# Shaping a nanobody interface against bdelloid rotifer profilin

The target is profilin, a small actin-binding protein, from a bdelloid rotifer (Bdelloidea).

Target sequence: MSGWDQYITNLTSQGITHAGIFGADGSRWAASPNFPNIDNIRDELPKAFSSSPSGILVNGEKYIFIRSAENFAILRKSADGMVVVKLNQAYIVSIGVNQKPEMIIGATSKMGEYLKNCGF

Starting nanobody sequence: QVQLQESGGGLVQPGGSLRLSCAASGFKRGLVAMGWFRQAPGKEREFVAASYMFLGTTNYADSVKGRFTISTDNAKNTVYLQMNSLNSGDTAVYYCAALRRAGGDISKEESYDYWGQGTQVTVSS

Modelled complex:
């Protein structure tokens, strides 16, 4: 079991439907069971942090960009929320089925801040 | 300089208790995990207990489950080991260890990057 799996379990144990950590190179470091497919992870996740932010495709469906700060982005698809937290080497992605982004941003951002302070 | 400072070791009678502490200093960044290992005379160093600093998840060697409790103070980068119901098999030098990388198994010695000098625990009747 990789040490990254413990961080995913922490997020899902707080009620977040899907959680994953993906390297900036597109590699999957860890993800919860049945985490939805993000098309071209390397190309898609940075879109939310670009100078002209846009949505992210997940299983061919678009999560619409809402807003971002330096280290996190908030997206939404109907009743589902998505939070992407940017680290130095990776992204933490939380998706909440029937969960507003507000319900998942706190846990995801707190973990991201900690891991970034550890040098990730 | 990075330092791990153990304290709390000593001589105790069988059935007694001790509380070990280990403070990590000199780190510019947060620690992923801290743990305790021990080495008895003539034996290999073995895992005792460890905790993820942020997550709070713990792991214990079978030989100490129910008797030892690991706890942490994340704000102080400090780990504690409460040792109850001590017996002669617990006599060893206890080492504190710290892990900065997130990918390793916290029960494995090779996952740890930093080590303390050790503190002696002696259980004798």
């Amino acid at each position: 079991m990789s040490g990254w799996d413990q961080y995913i379990t922490n997020l899902t144990s707080q009620g977040i439907t899907h959680a994953g950590i993906f390297g900036a190179d597109g590699s999957r470091w860890a993800a919860s069971p049945n985490f939805p497919n993000i098309d071209n992870i390397r190309d898609e996740l940075p879109k939310a942090f670009s100078s002209s932010p846009s949505g992210i495709l997940v299983n061919g469906e678009k999560y619409i960009f809402i807003r971002s700060a330096e280290n996190f982005a908030i997206l939404r698809k109907s009743a589902d929320g998505m939070v992407v937290v940017k680290l130095n080497q990776a992204y933490i992605v939380s998706i909440g089925v029937n969960q507003k982004p507000e319900m998942i941003i706190g846990a995801t951002s707190k973990m991201g801040e900690y891991l970034k302070n550890c040098g990730f | 300089q990075v330092q791990l400072q153990e304290s709390g070791g000593g001589l105790v009678q069988p059935g007694g208790s001790l509380r070990l502490s280990c403070a990590a200093s000199g780190f510019k960044r947060g620690l992923v995990a801290m743990g305790w290992f021990r080495q008895a005379p003539g034996k290999e160093r073995e895992f005792v207990a460890a905790s993820y600093m942020f997550l709070g998840t713990t792991n214990y060697a079978d030989s100490v489950k129910g008797r030892f409790t690991i706890s942490t103070d994340n704000a102080k980068n400090t780990v504690y080991l409460q040792m109850n119901s001590l017996n002669s098999g617990d006599t060893a030098v206890y080492y504190c260890a710290a892990l900065r990388r997130a990918g390793g198994d916290i029960s494995k010695e090779e996952s740890y990057d930093y080590w303390g000098q050790g503190t002696q625990v002696t259980v004798s009747s």

The site joins the two ends of the profilin chain. Helices supply Trp4, Gln6, Tyr7, Asn10, Lys110, Met111, Tyr114, Asn117 and Cys118, while loops add Ser2, Gly3 and Phe120. Numbering is sequential along each chain and follows no antibody scheme. All mutations are in the binder, whose binding loops are CDR1, CDR2 and CDR3.

The structures and the effect of each mutation are computational predictions, not measurements.

## 1. M53R and G104E

Combining M53R in CDR2 with G104E in CDR3 gives a poorer predicted binder than the starting design. Before and after, these positions only graze the target's Tyr114 and Gly3, respectively. The binder's Val32 shifts from profilin's Phe120 to Cys118, but the contacts do not clearly explain the decline.

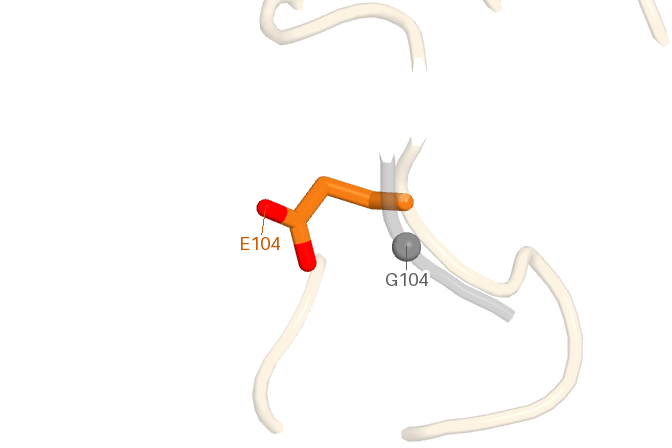
G104E, with the old side chain gray and the new one orange; target residues, blue in close-ups, are too distant to appear here. In every panel, a dashed line is a polar contact in that particular model; the text follows the consensus of the predictions, so the two can differ.

## 2. G30A

G30A in CDR1 leaves predicted binding about the same. Alanine keeps the backbone hydrogen bond to the target's Asn117 and adds packing against Asn117 and Cys118, without evident benefit. The starting design is retained.

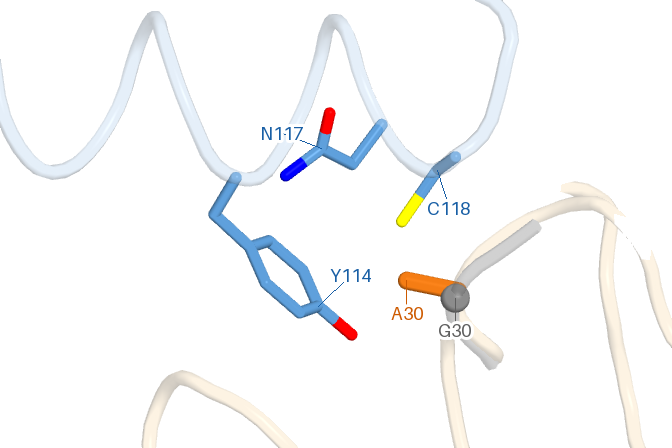
G30A beside the target's Tyr114, Asn117 and Cys118.

## 3. A102P

With A102P in CDR3, the candidate is predicted to bind better and becomes the best design so far. Alanine touches the target's Trp4 and Phe120; proline also reaches Gly3 and Tyr7. Its nonpolar ring plausibly fits this aromatic cluster more fully while stiffening the loop. Elsewhere, the binder's Tyr52 gains a hydrogen bond to profilin's Gln6, and Arg101 replaces Val32 against profilin's Phe120.

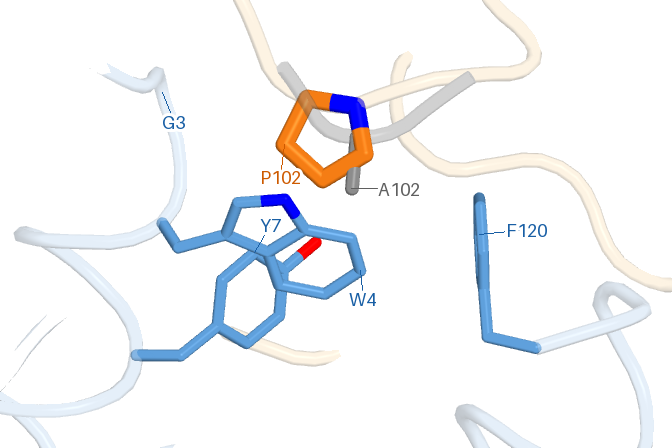
A102P among the target's Gly3, Trp4, Tyr7 and Phe120.

## 4. M53V and F54A

The CDR2 mutations M53V and F54A are expected to make a far weaker binder, and no reliable complex emerges. Phe54 had rested against the target's Lys110, Met111 and Tyr114, whereas Met53 hardly reached Tyr114. Losing the aromatic ring is the likelier cause, although the two mutations are not separated.

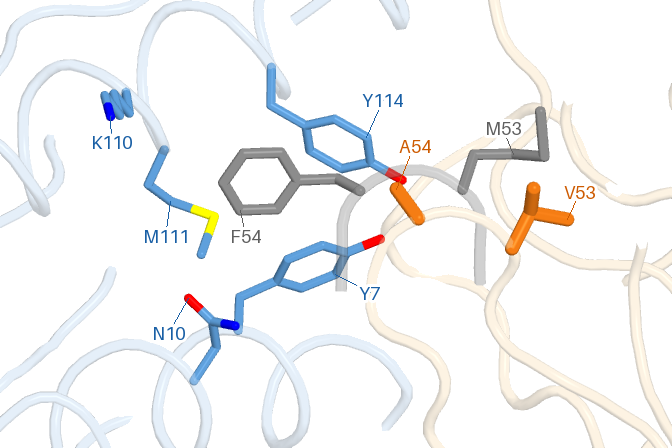
F54A and M53V near the target's Lys110, Met111 and Tyr114.

## 5. G30A and G103A

Pairing G30A with G103A in CDR3 yields a better predicted binder, and both are carried forward. Ala30 keeps its backbone bond and lies against the target's Tyr114, Asn117 and Cys118. Position 103 only skims profilin's Gly3 with either residue, while the binder's Thr57 gains a hydrogen bond to profilin's Gln6. Replacing flexible glycines may steady the loops. Since G30A alone was neutral earlier, the gain could reflect G103A or the combination with Pro102 present.

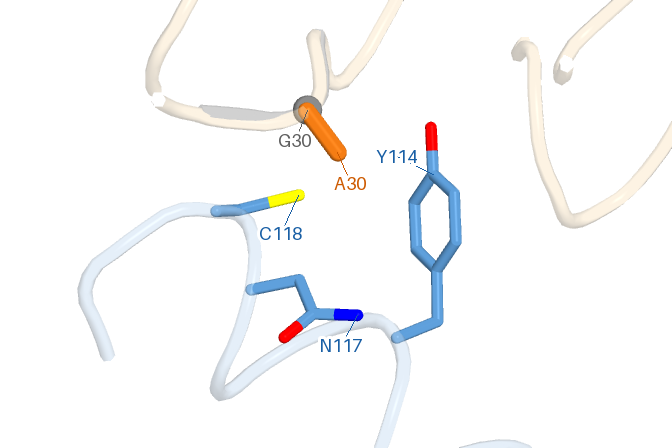
G30A with the target's Tyr114, Asn117 and Cys118.

## 6. L31Y and R101T

L31Y in CDR1 and R101T in CDR3 make little difference to predicted binding and are not kept. Position 31 bonds to the target's Tyr114 through its backbone, which probably explains its tolerance. Threonine, like arginine, leans on profilin's Phe120. The binder's Met53 gains packing against Tyr114, while its Arg29 loses contact with the target's Cys118 and Gly119.

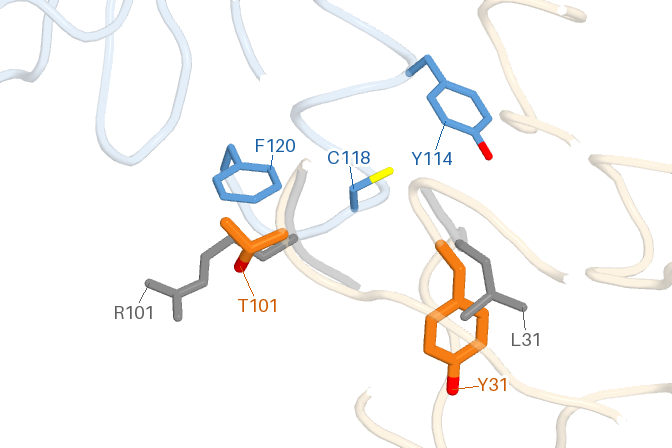
L31Y and R101T near the target's Tyr114, Cys118 and Phe120.

## 7. R29S and L55T

A candidate carrying R29S in CDR1 and L55T in CDR2 is predicted to bind about as well as the best design so far, which stands. Serine retains contact with the target's Cys118 but not Gly119. Threonine preserves leucine's packing against profilin's Gln6, Tyr7 and Asn10 and adds a hydrogen bond to Gln6, as the binder's Thr57 loses its own. Gains and losses may cancel.

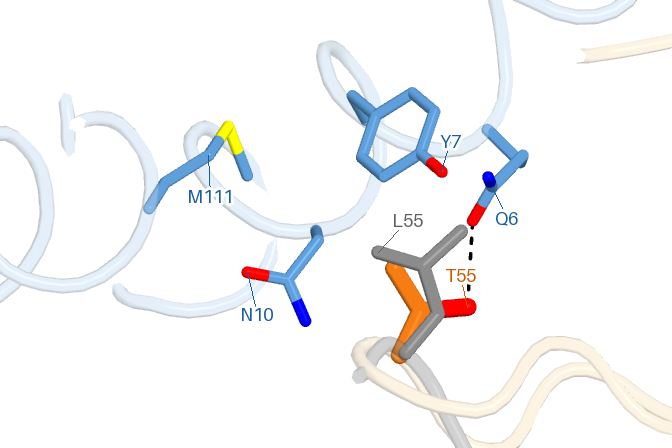
L55T beside the target's Gln6, Tyr7, Asn10 and Met111.

## 8. R29K

Predicted binding is essentially unchanged by R29K, which is not adopted. Lysine, also long, flexible and positive, reproduces arginine's contacts with the target's Cys118 and Gly119.

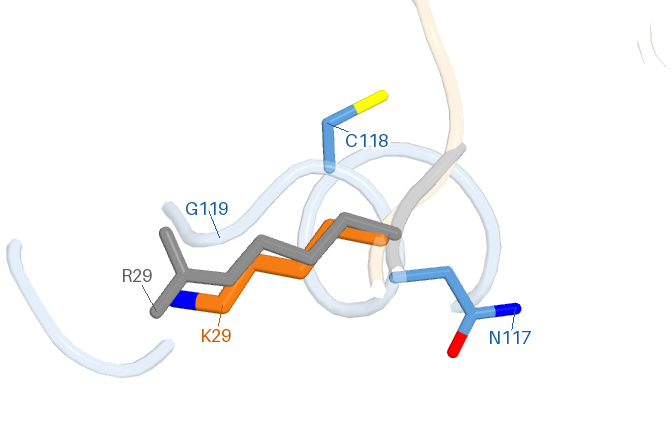
R29K beside the target's Asn117, Cys118 and Gly119.

## 9. L55K

L55K gives a comparable predicted binder and is set aside. Leucine's packing against the target's Gln6, Tyr7 and Asn10 gives way to a backbone hydrogen bond to Asn10. The new charge sits near profilin's positive Lys110, and the binder's Thr57 loses its bond, so this position seems accommodating.

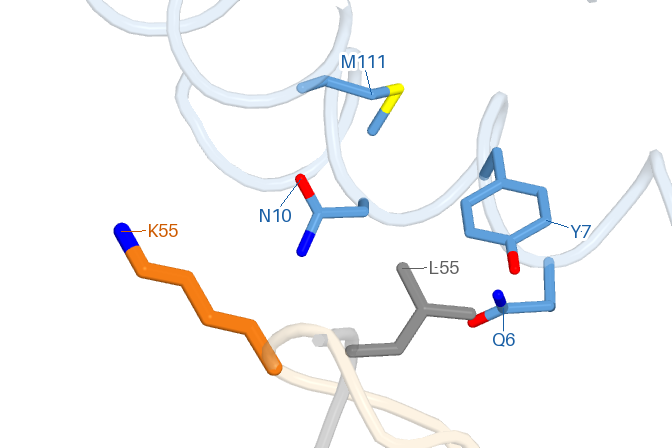
L55K near the target's Gln6, Tyr7, Asn10 and Met111.

## 10. Y52E and F54W

Together, Y52E and F54W in CDR2 leave expected binding level, and neither is retained. Glutamate hydrogen-bonds to the target's Gln6, where tyrosine had packed, and the binder's Thr57 loses its bond. Tryptophan covers profilin's Lys110, Met111 and Tyr114 as phenylalanine does, suggesting that this patch accepts a larger aromatic ring.

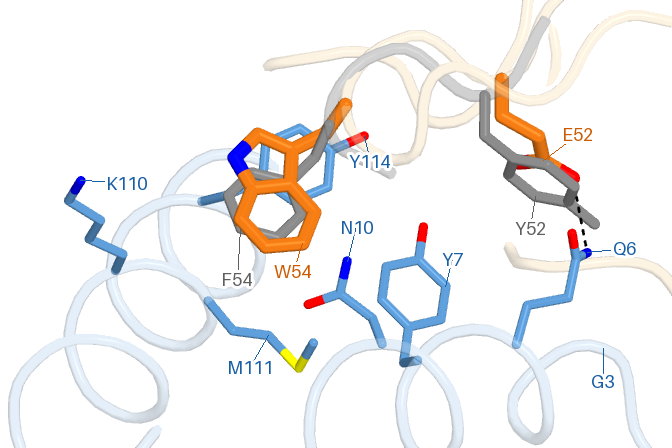
F54W and Y52E with target residues including Gln6, Lys110, Met111 and Tyr114.

## 11. F54I and L55E

The candidate with F54I and L55E is predicted to bind far worse and cannot be placed with confidence. Isoleucine is hydrophobic but lacks the flat ring that met the target's Lys110, Met111 and Tyr114. Glutamate brings a negative charge to where leucine met profilin's Gln6, Tyr7 and Asn10. Either change, or both, could be responsible.

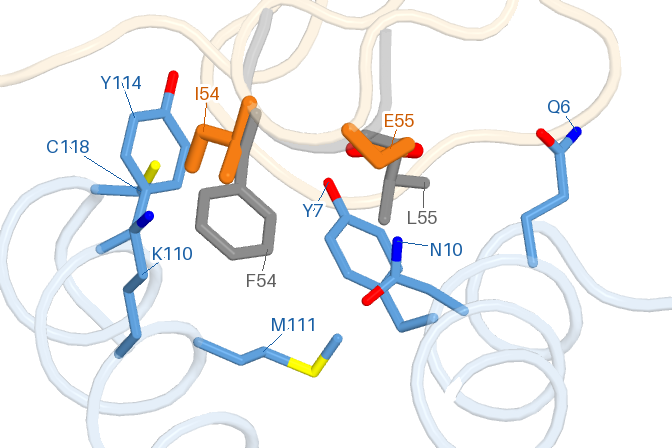
F54I and L55E laid onto the earlier design's pose, near target residues including Tyr7, Asn10, Met111 and Tyr114.

## 12. F54K and P102V

A far poorer predicted binder results from F54K with P102V, and its position on profilin is uncertain. Lysine removes the aromatic ring facing the target's Met111 and Tyr114, while valine removes proline's constraint beside the target's Trp4 and Phe120. Both packing patches are probably disturbed, though their shares are unknown.

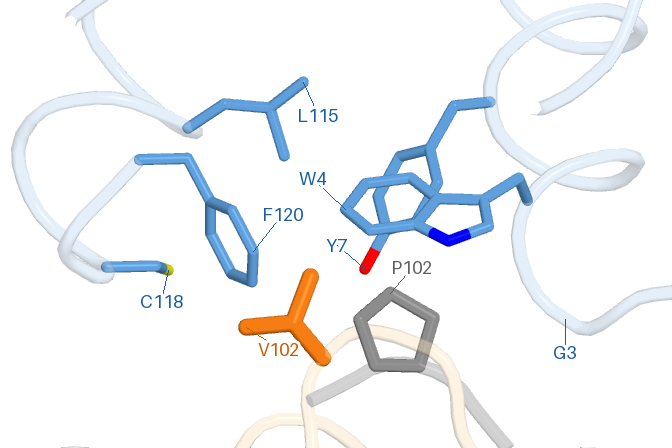
P102V among target residues including Trp4, Tyr7 and Phe120.

## 13. A30V and V32L

Enlarging two CDR1 residues through A30V and V32L is expected to weaken binding. Val30 keeps alanine's contacts, and Leu32 reaches the target's Tyr114 as well as Cys118. However, the binder's Pro102 loses profilin's Phe120, and Thr57 loses its hydrogen bond. The added bulk may nudge the other loops out of place.

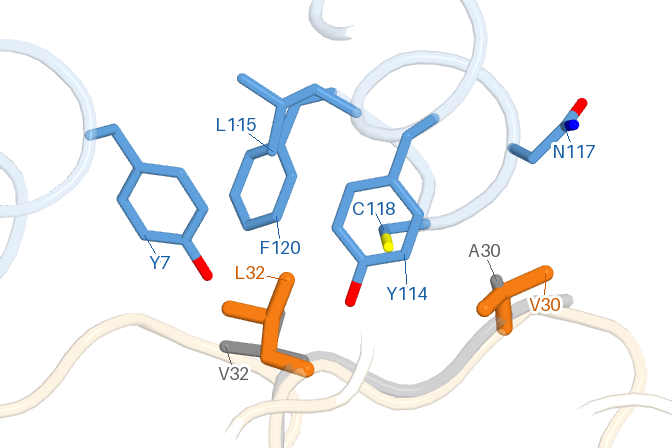
A30V and V32L near target residues including Tyr114, Asn117, Cys118 and Phe120.

## 14. L31M and T57L

With L31M in CDR1 and T57L in CDR2, predicted binding holds steady, and the best design so far stays. Met31 maintains the backbone bond to the target's Tyr114. Leu57 trades threonine's hydrogen bond to profilin's Gln6 for packing, which suggests that this bond is dispensable.

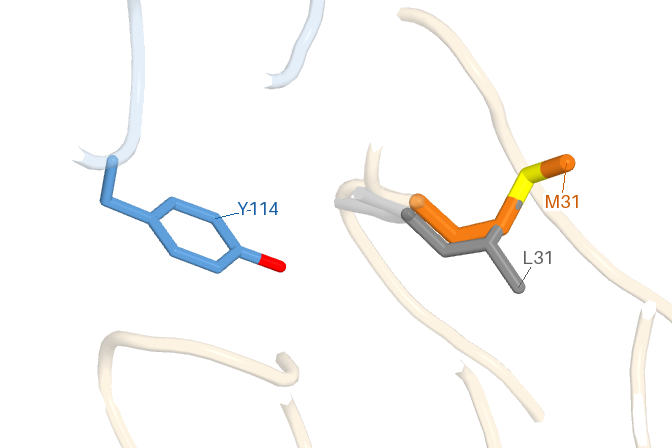
L31M beside the target's Tyr114.

## 15. R29I

R29I alone produces a far poorer predicted binder, with no dependable bound arrangement. Arginine had lain against the target's Cys118 and Gly119. Because serine and lysine are tolerated, lost charge or length is an insufficient explanation. A hydrophobic side chain branched close to the backbone may instead disturb CDR1.

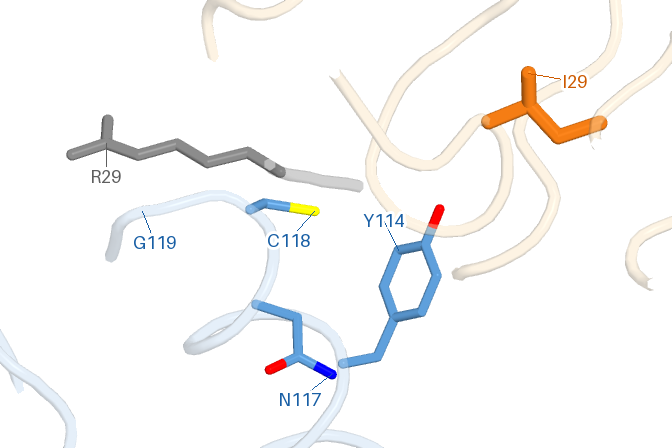
R29I laid onto the earlier design's pose, beside the target's Tyr114, Asn117, Cys118 and Gly119.

## 16. V32T and F54W

The V32T and F54W candidate is expected to be about as strong a binder as the best design so far and does not replace it. Threonine, similar in shape to valine, still touches the target's Cys118. Tryptophan again preserves the contacts with profilin's Lys110, Met111 and Tyr114, although the binder's Thr57 loses its bond.

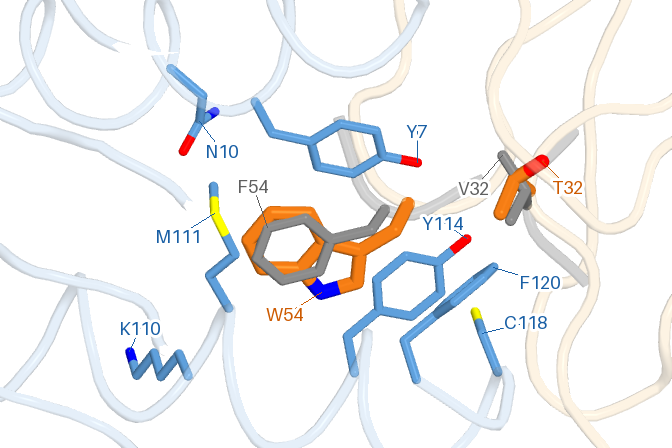
F54W and V32T near target residues including Lys110, Met111, Tyr114 and Cys118.

## 17. R100L and G104R

Introducing R100L and G104R into CDR3 gives a better predicted binder, and both are kept. Position 100 only brushes the target's Phe120 with either residue. Arg104 rests against profilin's Ser2, whereas glycine scarcely reached Gly3, and the binder's Arg29 loses contact with the target's Gly119. The new packing may help, but its effect cannot be separated from R100L.

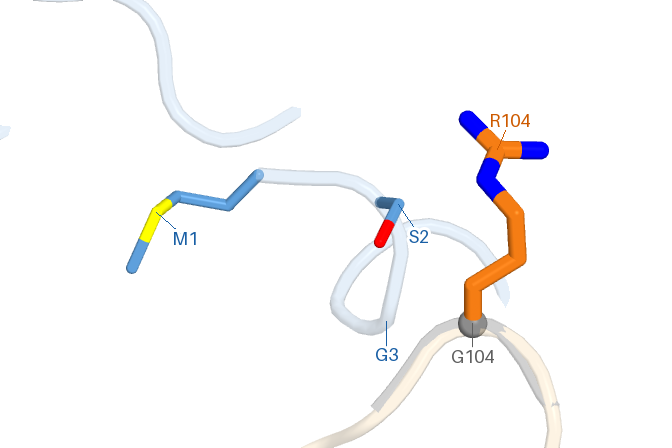
G104R beside the target's Met1, Ser2 and Gly3.

## The final design and what the predictions favor

The best design overall is candidate 17, carrying G30A, R100L, A102P, G103A and G104R. It is predicted to bind far better than the starting design, through a confidently modelled interface.

Final sequence: QVQLQESGGGLVQPGGSLRLSCAASGFKRALVAMGWFRQAPGKEREFVAASYMFLGTTNYADSVKGRFTISTDNAKNTVYLQMNSLNSGDTAVYYCAALLRPARDISKEESYDYWGQGTQVTVSS

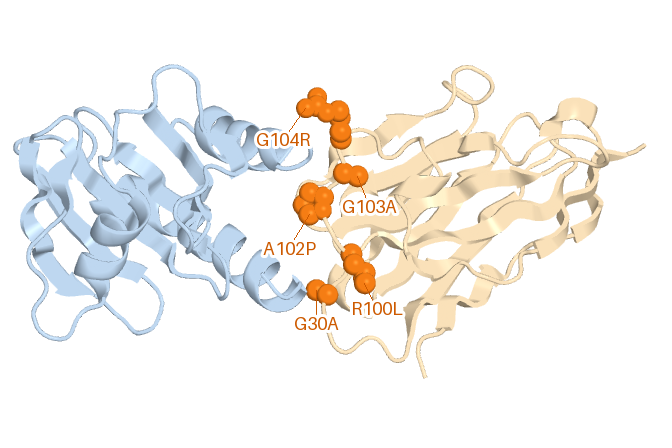
The final complex, with the target pale blue, the binder pale orange and side chains that differ from the start as orange spheres.

The predictions favor two nonpolar anchors. Proline at binder position 102 fits against the target's Trp4, Tyr7 and Phe120, and is the only mutation shown to help by itself. Phenylalanine or tryptophan at 54 covers the target's Lys110, Met111 and Tyr114.

In CDR1, they favor backbone hydrogen bonds from positions 30 and 31 to profilin's Asn117 and Tyr114, with alanine at 30, valine or threonine at 32, and a polar residue at 29. Binder positions 52, 55 and 57, around the target's Gln6, accept more varied chemistry. Leu100, Ala103 and Arg104 are favored, like Ala30, only as members of pairs.

The predictions argue against isoleucine at 29, added bulk at 30 and 32 together, and Arg53 combined with Glu104. They also suggest keeping position 54 aromatic: every candidate without that ring is predicted to bind far worse, although each carries a second mutation.